# Fitting an antibody to the helices of TfoX

How does an antibody grip a surface where leucines lie among charged and polar side chains? Covering a leucine is generally favorable, but a charge taken out of water needs a partner. A largely helical site on the bacterial competence protein TfoX poses this problem for an antibody Fv. All structures and shifts in binding described here come from computation, not experiment.

Target: MSKPLQNDLPGLGPKSLAMLAAAGIHDRAALQRLGAVAAYLQIKRAGQPPSLNLLWALEGALTGQHWQTVAREERTRLLLTLDAAQHPPSP

Starting Fv: VH: QVELVQSGAEVKKPGESLKISCKGSGYSFDYILMGWVRQAPGKGLEWMGIILAYDSETRYSPSFQGQVTISADKSISTAYLQWSSLKASDTAMYYCARAVMLGKNFAYAYWGQGTLVTVSS VL: DIALTQPASVSGSPGQSITISCTGTSSDIGAKILISWYQQHPGKAPKLMIYENSNRPSGVSNRFSGSKSGNTASLTISGLQAEDEADYYCSSASHTKAKTVFGGGTKLTVL

Here is the predicted structure of the unmutated complex.
Amino acid sequence: MSKPLQNDLPGLGPKSLAMLAAAGIHDRAALQRLGAVAAYLQIKRAGQPPSLNLLWALEGALTGQHWQTVAREERTRLLLTLDAAQHPPSP
Amino acid sequence: QVELVQSGAEVKKPGESLKISCKGSGYSFDYILMGWVRQAPGKGLEWMGIILAYDSETRYSPSFQGQVTISADKSISTAYLQWSSLKASDTAMYYCARAVMLGKNFAYAYWGQGTLVTVSS
Amino acid sequence: DIALTQPASVSGSPGQSITISCTGTSSDIGAKILISWYQQHPGKAPKLMIYENSNRPSGVSNRFSGSKSGNTASLTISGLQAEDEADYYCSSASHTKAKTVFGGGTKLTVL
Repeated sequence: MSKPLQNDLPGLGPKSLAMLAAAGIHDRAALQRLGAVAAYLQIKRAGQPPSLNLLWALEGALTGQHWQTVAREERTRLLLTLDAAQHPPSP
Repeated sequence: QVELVQSGAEVKKPGESLKISCKGSGYSFDYILMGWVRQAPGKGLEWMGIILAYDSETRYSPSFQGQVTISADKSISTAYLQWSSLKASDTAMYYCARAVMLGKNFAYAYWGQGTLVTVSS
Repeated sequence: DIALTQPASVSGSPGQSITISCTGTSSDIGAKILISWYQQHPGKAPKLMIYENSNRPSGVSNRFSGSKSGNTASLTISGLQAEDEADYYCSSASHTKAKTVFGGGTKLTVL
């Protein structure tokens, strides 16, 4: 039995939860298996390009951090991870 | 293939303005974190700052804060470094370098060929 | 804030091993600081040789190795060759502060 998505993913509002659902991400376990960066890209591919605020919120939902703390303290790591996911290293 | 191509060498006089460029190719520029590095003749590498192309957020080394402007235009995959008023001490080679996540931290895995800026009267 | 100190020059003969040191101030190279090394030939852009203290990017010879102990990182080049003659820079990056620092550089001469 799955938990309600809202309670399982703190800091994500109804619009963000709808974007996740539209991208095929229906619970915390699915989000956790993907990670915030892969989920963000999957949402981007499924529809309108989301803002980076969504990326911060996805990470915060998984780690328990507030999205503003993520944006301040994890921004560079998350952006570089996002870049790497779109530009795999050359052989 | 070269992934970062910088604009050509410049010879300028003190007090003149200058904007040099670094054009990326091969992938989306949207989330690129681009650094700028100075190397005065016969001297070492100095980190100047970094920009996220997505929203143009920048961070500068304290030594260069207020001395240069780092900018980007992601629609043409290009980062810029500019001076409003050049000094003779700005004579140096300038590199752009793409920050890449390698393990738990980033390093500069890709570098432009450099732009030589000579400022003399 | 963070400063990385390297010897100005080192030298060695072909076939020898040499080591270039990179030392931080009391807090610069602790357990959580990760060091990269760059090689720069005259007139060329730097090339990443080592990241995360000891890892080699694809295409970098295994003659190049990196280590860190306490507040000192080291780049070791074994089987020294003429083409290793270059300037070498250690570097530290902080993703939380979005900052980078380079050491002053070391000129390696191959005798």

Numbering runs sequentially along each chain. Each variant is made from, and compared with, the best design so far, called the parent.

## Around target Leu80 and Asp83

What does heavy-chain Phe106Tyr, in CDR-H3, do? The modelled interface holds level, and the parent stays. Phenylalanine rests against target Thr76 and Leu80, whereas tyrosine keeps only Leu80. The added hydroxyl gains no hydrogen bond to the target, and the Thr76 contact appears dispensable.

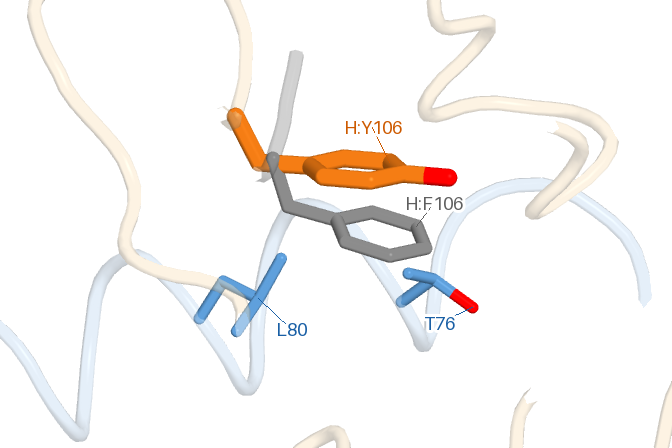
Heavy-chain Phe106Tyr beside target Thr76 and Leu80, with the old side chain gray, the new one orange and target residues blue. Here and below, any dashes link polar atoms that lie close in one sampled model; the description keeps to bonds found in a majority of the models.

What follows from combining heavy-chain Tyr31Lys, Asp55Glu and Arg98Ala, one in each heavy-chain CDR? The modelled interface deteriorates sharply, and none is kept. In the parent, Tyr31 hydrogen-bonds to target Lys44 and lies against Leu82 and Gln86, while Asp55 and Arg98 form salt bridges with target Arg75 and Asp83, respectively. The variant cannot be placed reliably. Removing a salt bridge and bringing two lysines together are plausible costs, but the blame cannot be divided.

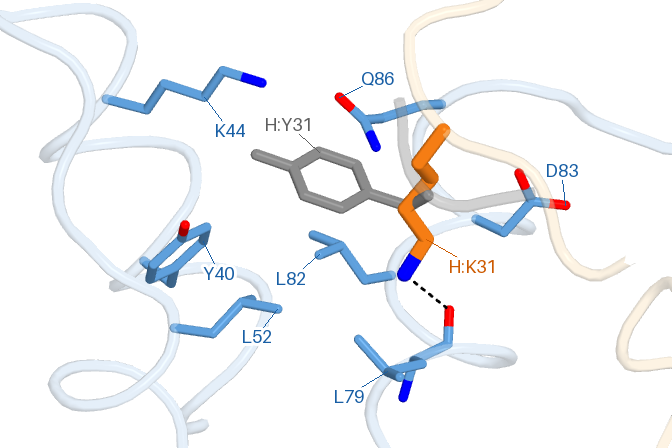
Heavy-chain Tyr31Lys among target residues including Lys44, Leu82 and Gln86.

How does heavy-chain Arg98Tyr fare alone? The modelled interface deteriorates, so arginine stays. Its positive charge, at the base of CDR-H3, pairs with target Asp83. Tyrosine cannot form that salt bridge, which probably explains the loss, although the variant's geometry is uncertain.

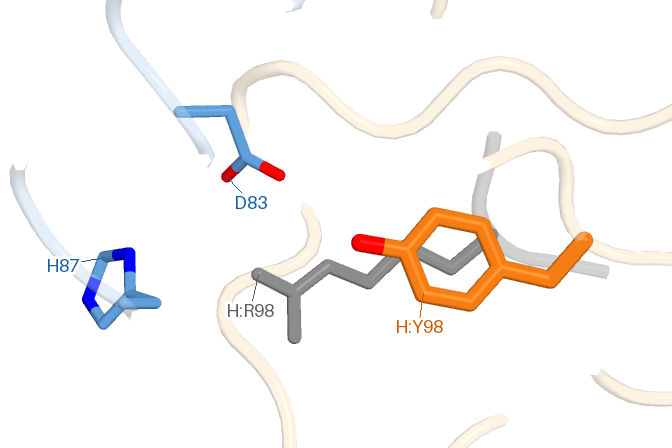
Heavy-chain Arg98Tyr with target Asp83 and His87.

And heavy-chain Arg98Gln? Again the modelled interface deteriorates, and the change is dropped. No dependable bound arrangement emerges. Glutamine is flexible and can donate hydrogen bonds, but like tyrosine it is neutral, suggesting that target Asp83 is best met by a positive charge.

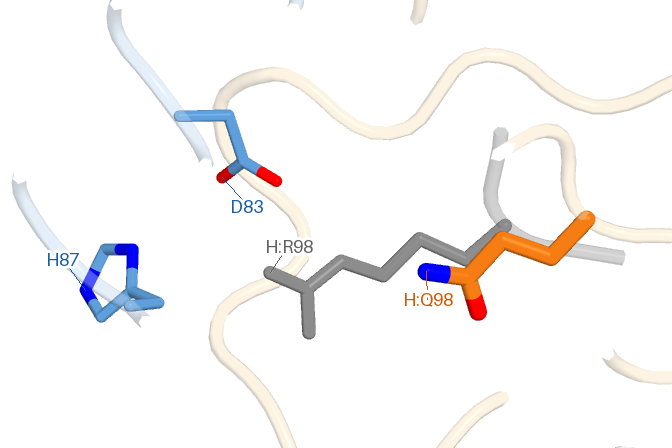
Heavy-chain Arg98Gln with target Asp83 and His87.

## The CDR-H1 and CDR-H2 surface

What happens with heavy-chain Ile32Ser, in CDR-H1? The modelled interface is essentially unchanged, and the parent stands. Isoleucine only grazes target Asp83, whereas serine hydrogen-bonds to it. Meanwhile, heavy-chain Tyr31 loses its hydrogen bond to target Lys44, so gain and loss may cancel.

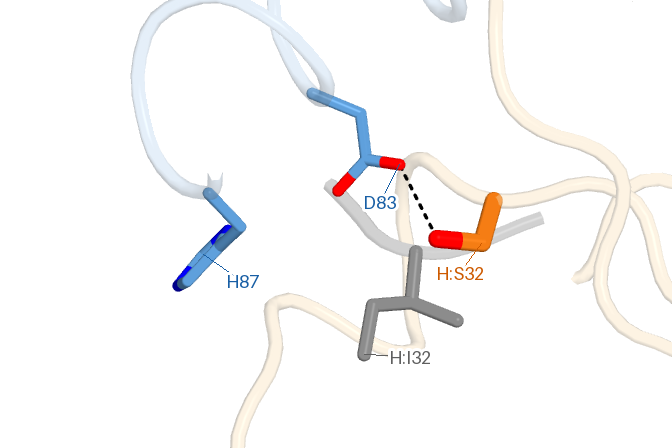
Heavy-chain Ile32Ser near target Asp83 and His87.

What about the neighboring change, heavy-chain Leu33Ala? The modelled interface improves, and this variant becomes the parent. Both side chains touch target Leu80, and light-chain His95 stops resting against target Thr76. These contacts do not explain why the smaller residue helps.

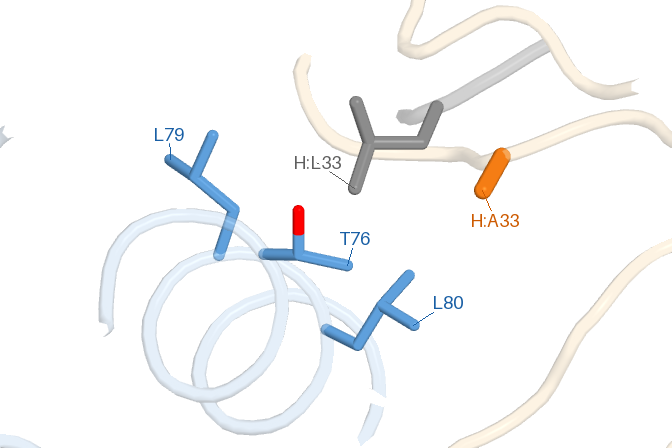
Heavy-chain Leu33Ala with target Thr76, Leu79 and Leu80.

Where does heavy-chain Leu52Phe, in CDR-H2, lead? The modelled interface improves, and Phe52 joins Ala33 in the parent. Like leucine, phenylalanine lies against target Thr76 and Leu79, but now heavy-chain Phe106 and light-chain His95 also settle against Thr76. The broad ring may fit this stretch of helix better and help seat the neighboring loops.

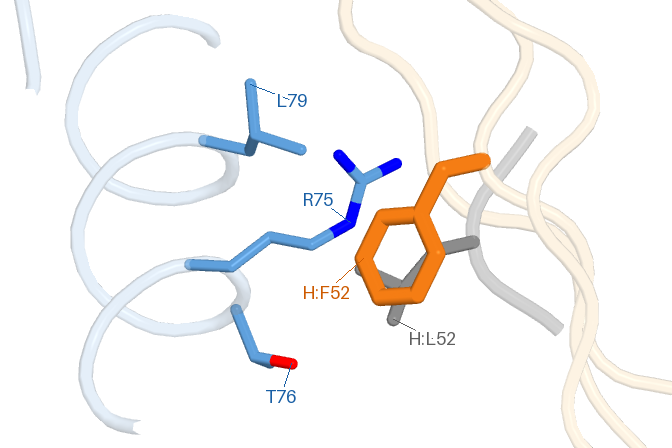
Heavy-chain Leu52Phe with target Arg75, Thr76 and Leu79.

Back in CDR-H1, what is the effect of heavy-chain Tyr31Asn? The modelled interface deteriorates, and tyrosine is retained. Tyrosine hydrogen-bonds to target Lys44 and spreads over Leu82, Asp83 and Gln86. Asparagine still meets target Leu82 and Asp83 and hydrogen-bonds to Gln86, but loses the Lys44 bond. Its short amide apparently cannot replace the ring's reach and surface.

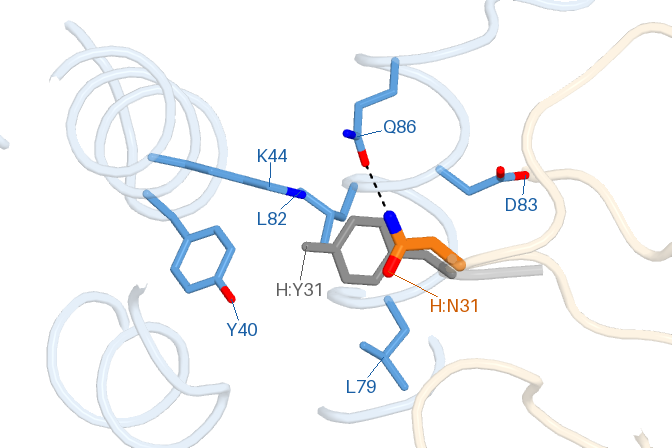
Heavy-chain Tyr31Asn among target residues including Lys44, Leu82, Asp83 and Gln86.

How does a larger ring, heavy-chain Phe52Trp, compare? The modelled interface stays about level, so phenylalanine remains. Tryptophan keeps the contacts with target Thr76 and Leu79 and extends to Arg75. There seems to be room for either aromatic residue, with no clear reward for extra bulk.

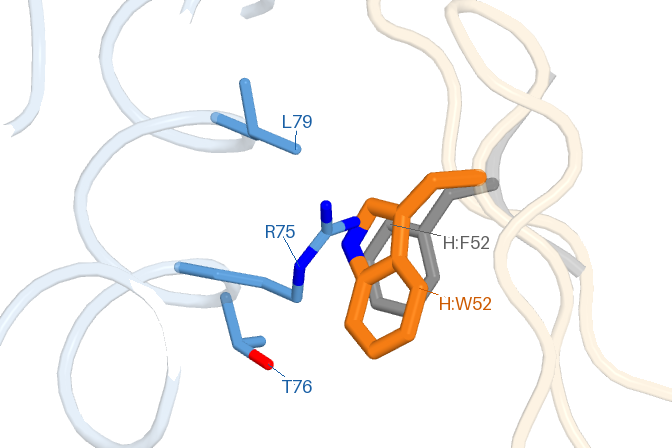
Heavy-chain Phe52Trp with target Arg75, Thr76 and Leu79.

## The flanks of the site

What comes of heavy-chain Ser28Gln together with light-chain Pro57Ile and Ala98Asn? The modelled interface deteriorates, and all three are discarded. In CDR-H1, residue 28 keeps its backbone hydrogen bond to target His87. In CDR-L2, isoleucine skims target Pro91 just as proline does. In CDR-L3, asparagine turns a marginal contact with target Thr76 into a hydrogen bond. Nothing here explains the decline, but an added hydrogen bond evidently guarantees no overall gain.

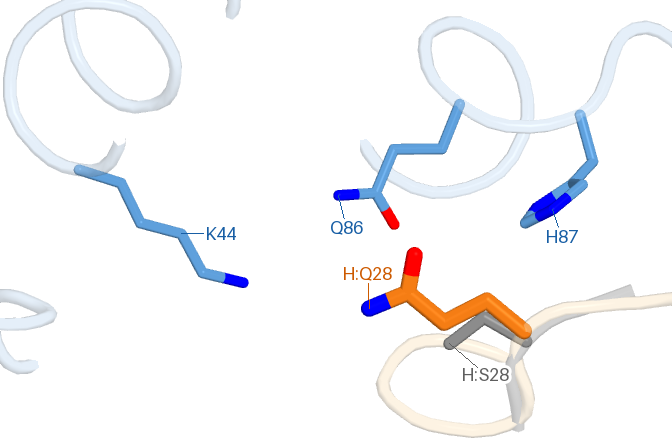
Heavy-chain Ser28Gln with target Lys44, Gln86 and His87.

Suppose heavy-chain Ala33Ser and Glu57Trp are joined by light-chain Pro57Met: what then? The modelled interface holds steady, leaving the parent in place. Serine, like alanine in this parent, only brushes target Leu80. Tryptophan in CDR-H2 lies along target Arg75 as glutamate does, and methionine gives up proline's faint contact with target Pro91. These positions seem tolerant, though opposing effects could be hidden.

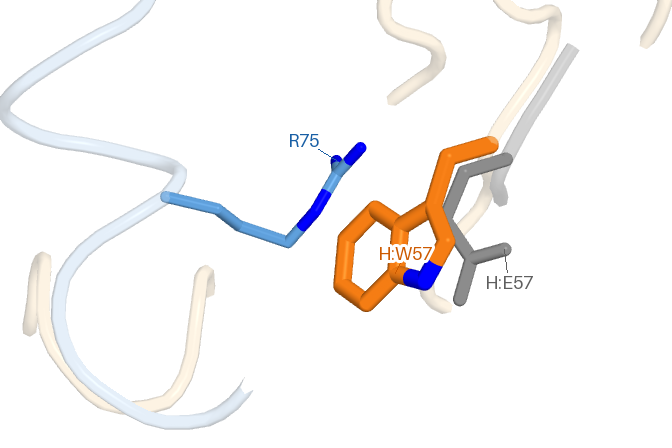
Heavy-chain Glu57Trp beside target Arg75.

What results from heavy-chain Ile32Tyr, Phe52Asn and Glu57Gln? The modelled interface deteriorates greatly, and the set is rejected. In the parent, Ile32 grazes target Asp83, Phe52 covers target Thr76 and Leu79, and Glu57 meets target Arg75. The variant's contacts are too uncertain to read. Losing the ring over Leu79 or crowding CDR-H1 could be responsible, but neither is isolated.

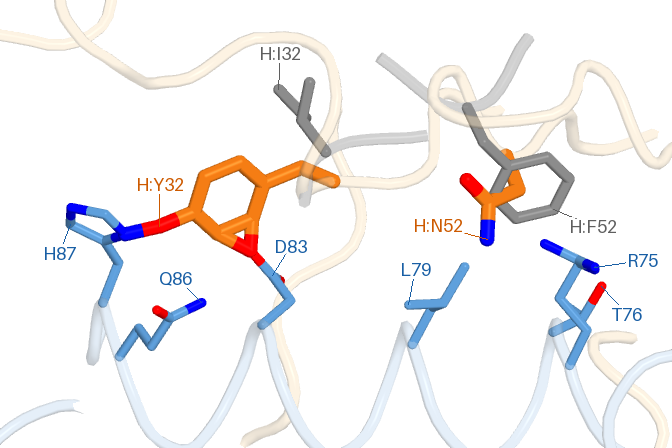
Heavy-chain Ile32Tyr and Phe52Asn with target residues including Arg75, Thr76, Leu79 and Asp83.

## The CDR-H3 and CDR-L3 surface

What does heavy-chain Phe106Leu do? The modelled interface is much the same, and the change is not adopted. Leucine keeps phenylalanine's contact with target Leu80 but not Thr76, and light-chain His95 loses contact with target Arg77. Taken with the tyrosine variant, this suggests that a sizeable hydrophobic surface against Leu80 suffices, aromatic or not.

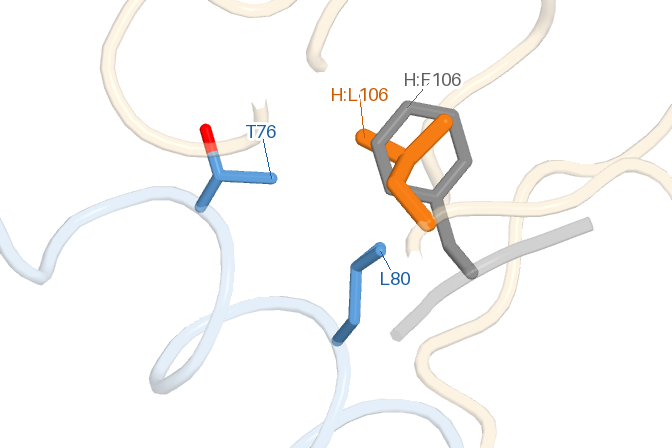
Heavy-chain Phe106Leu with target Thr76 and Leu80.

How does heavy-chain Ala99Asp, also in CDR-H3, turn out? The modelled interface deteriorates severely, so alanine stays. Alanine scarcely reaches target Leu80, and the aspartate variant has no trustworthy placement. A likely reason is that a larger, charged group is costly to bury beside a leucine. Even a residue with little direct contact can be constrained.

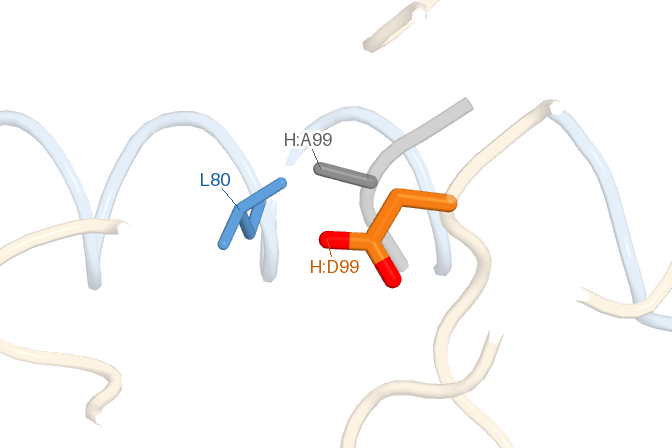
Heavy-chain Ala99Asp beside target Leu80.

What happens when heavy-chain Ile32Ser and Ala33Leu accompany light-chain His95Leu? The modelled interface improves greatly, and all three are carried forward. Serine, like isoleucine, only skims target Asp83 here, while the restored Leu33 meets target Leu80 more fully than alanine does. In CDR-L3, leucine preserves histidine's backbone hydrogen bond to target Thr76 and its contacts with Thr76 and Arg77.

Elsewhere, heavy-chain Tyr31 trades its bond to target Lys44 and contact with Asp83 for a hydrogen bond and close contact with target Tyr40. Heavy-chain Phe52 also reaches target Arg75. Better nonpolar coverage of the helix may contribute, but no single change can take the credit. Ile32Ser is neutral and Ala33 beats leucine in the starting design, so their value may depend on their neighbors.

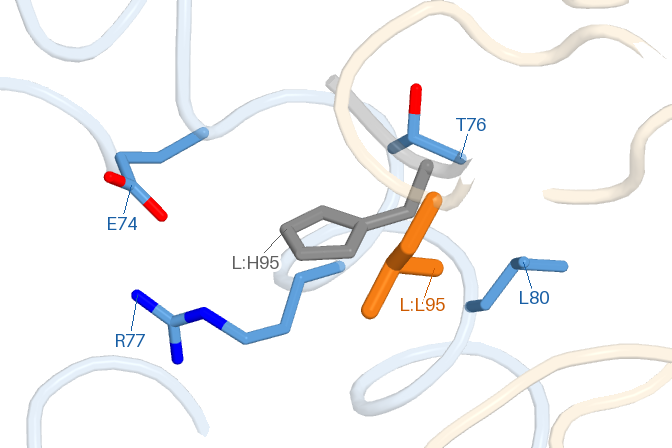
Light-chain His95Leu with target Glu74, Thr76, Arg77 and Leu80.

## The whole interface

This last variant ranks best, with predicted binding far better than the start's. It differs from the start by heavy-chain Ile32Ser and Leu52Phe and light-chain His95Leu.

Final Fv: VH: QVELVQSGAEVKKPGESLKISCKGSGYSFDYSLMGWVRQAPGKGLEWMGIIFAYDSETRYSPSFQGQVTISADKSISTAYLQWSSLKASDTAMYYCARAVMLGKNFAYAYWGQGTLVTVSS VL: DIALTQPASVSGSPGQSITISCTGTSSDIGAKILISWYQQHPGKAPKLMIYENSNRPSGVSNRFSGSKSGNTASLTISGLQAEDEADYYCSSASLTKAKTVFGGGTKLTVL

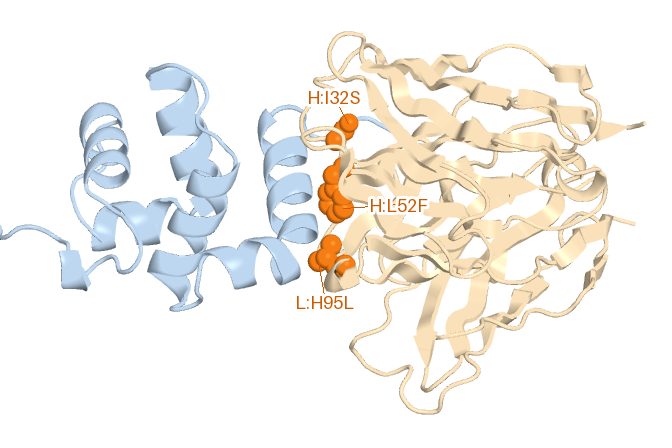
The final complex, with the target pale blue, the binder pale orange and side chains that differ from the start as orange spheres.

What does TfoX want from a binder? The predictions favor a hydrophobic center around target Thr76, Leu79 and Leu80, with an aromatic residue at heavy-chain 52 and phenylalanine, tyrosine or leucine at heavy-chain 106. Heavy-chain Met101, never varied, also covers Leu80. Heavy-chain Ser32 and Leu33 with light-chain Leu95 are favored as a set.

Around that center, the predictions favor heavy-chain Arg98 opposite target Asp83, and heavy-chain Tyr31, whose ring and hydroxyl both find partners. The best design also keeps heavy-chain Asp55 paired with target Arg75, a bridge never tested alone, and backbone hydrogen bonds from heavy-chain 28 to target His87 and from light-chain 95 to target Thr76.

The predictions disfavor a neutral residue at heavy-chain 98, a short amide at heavy-chain 31 and, especially, aspartate at heavy-chain 99 beside target Leu80.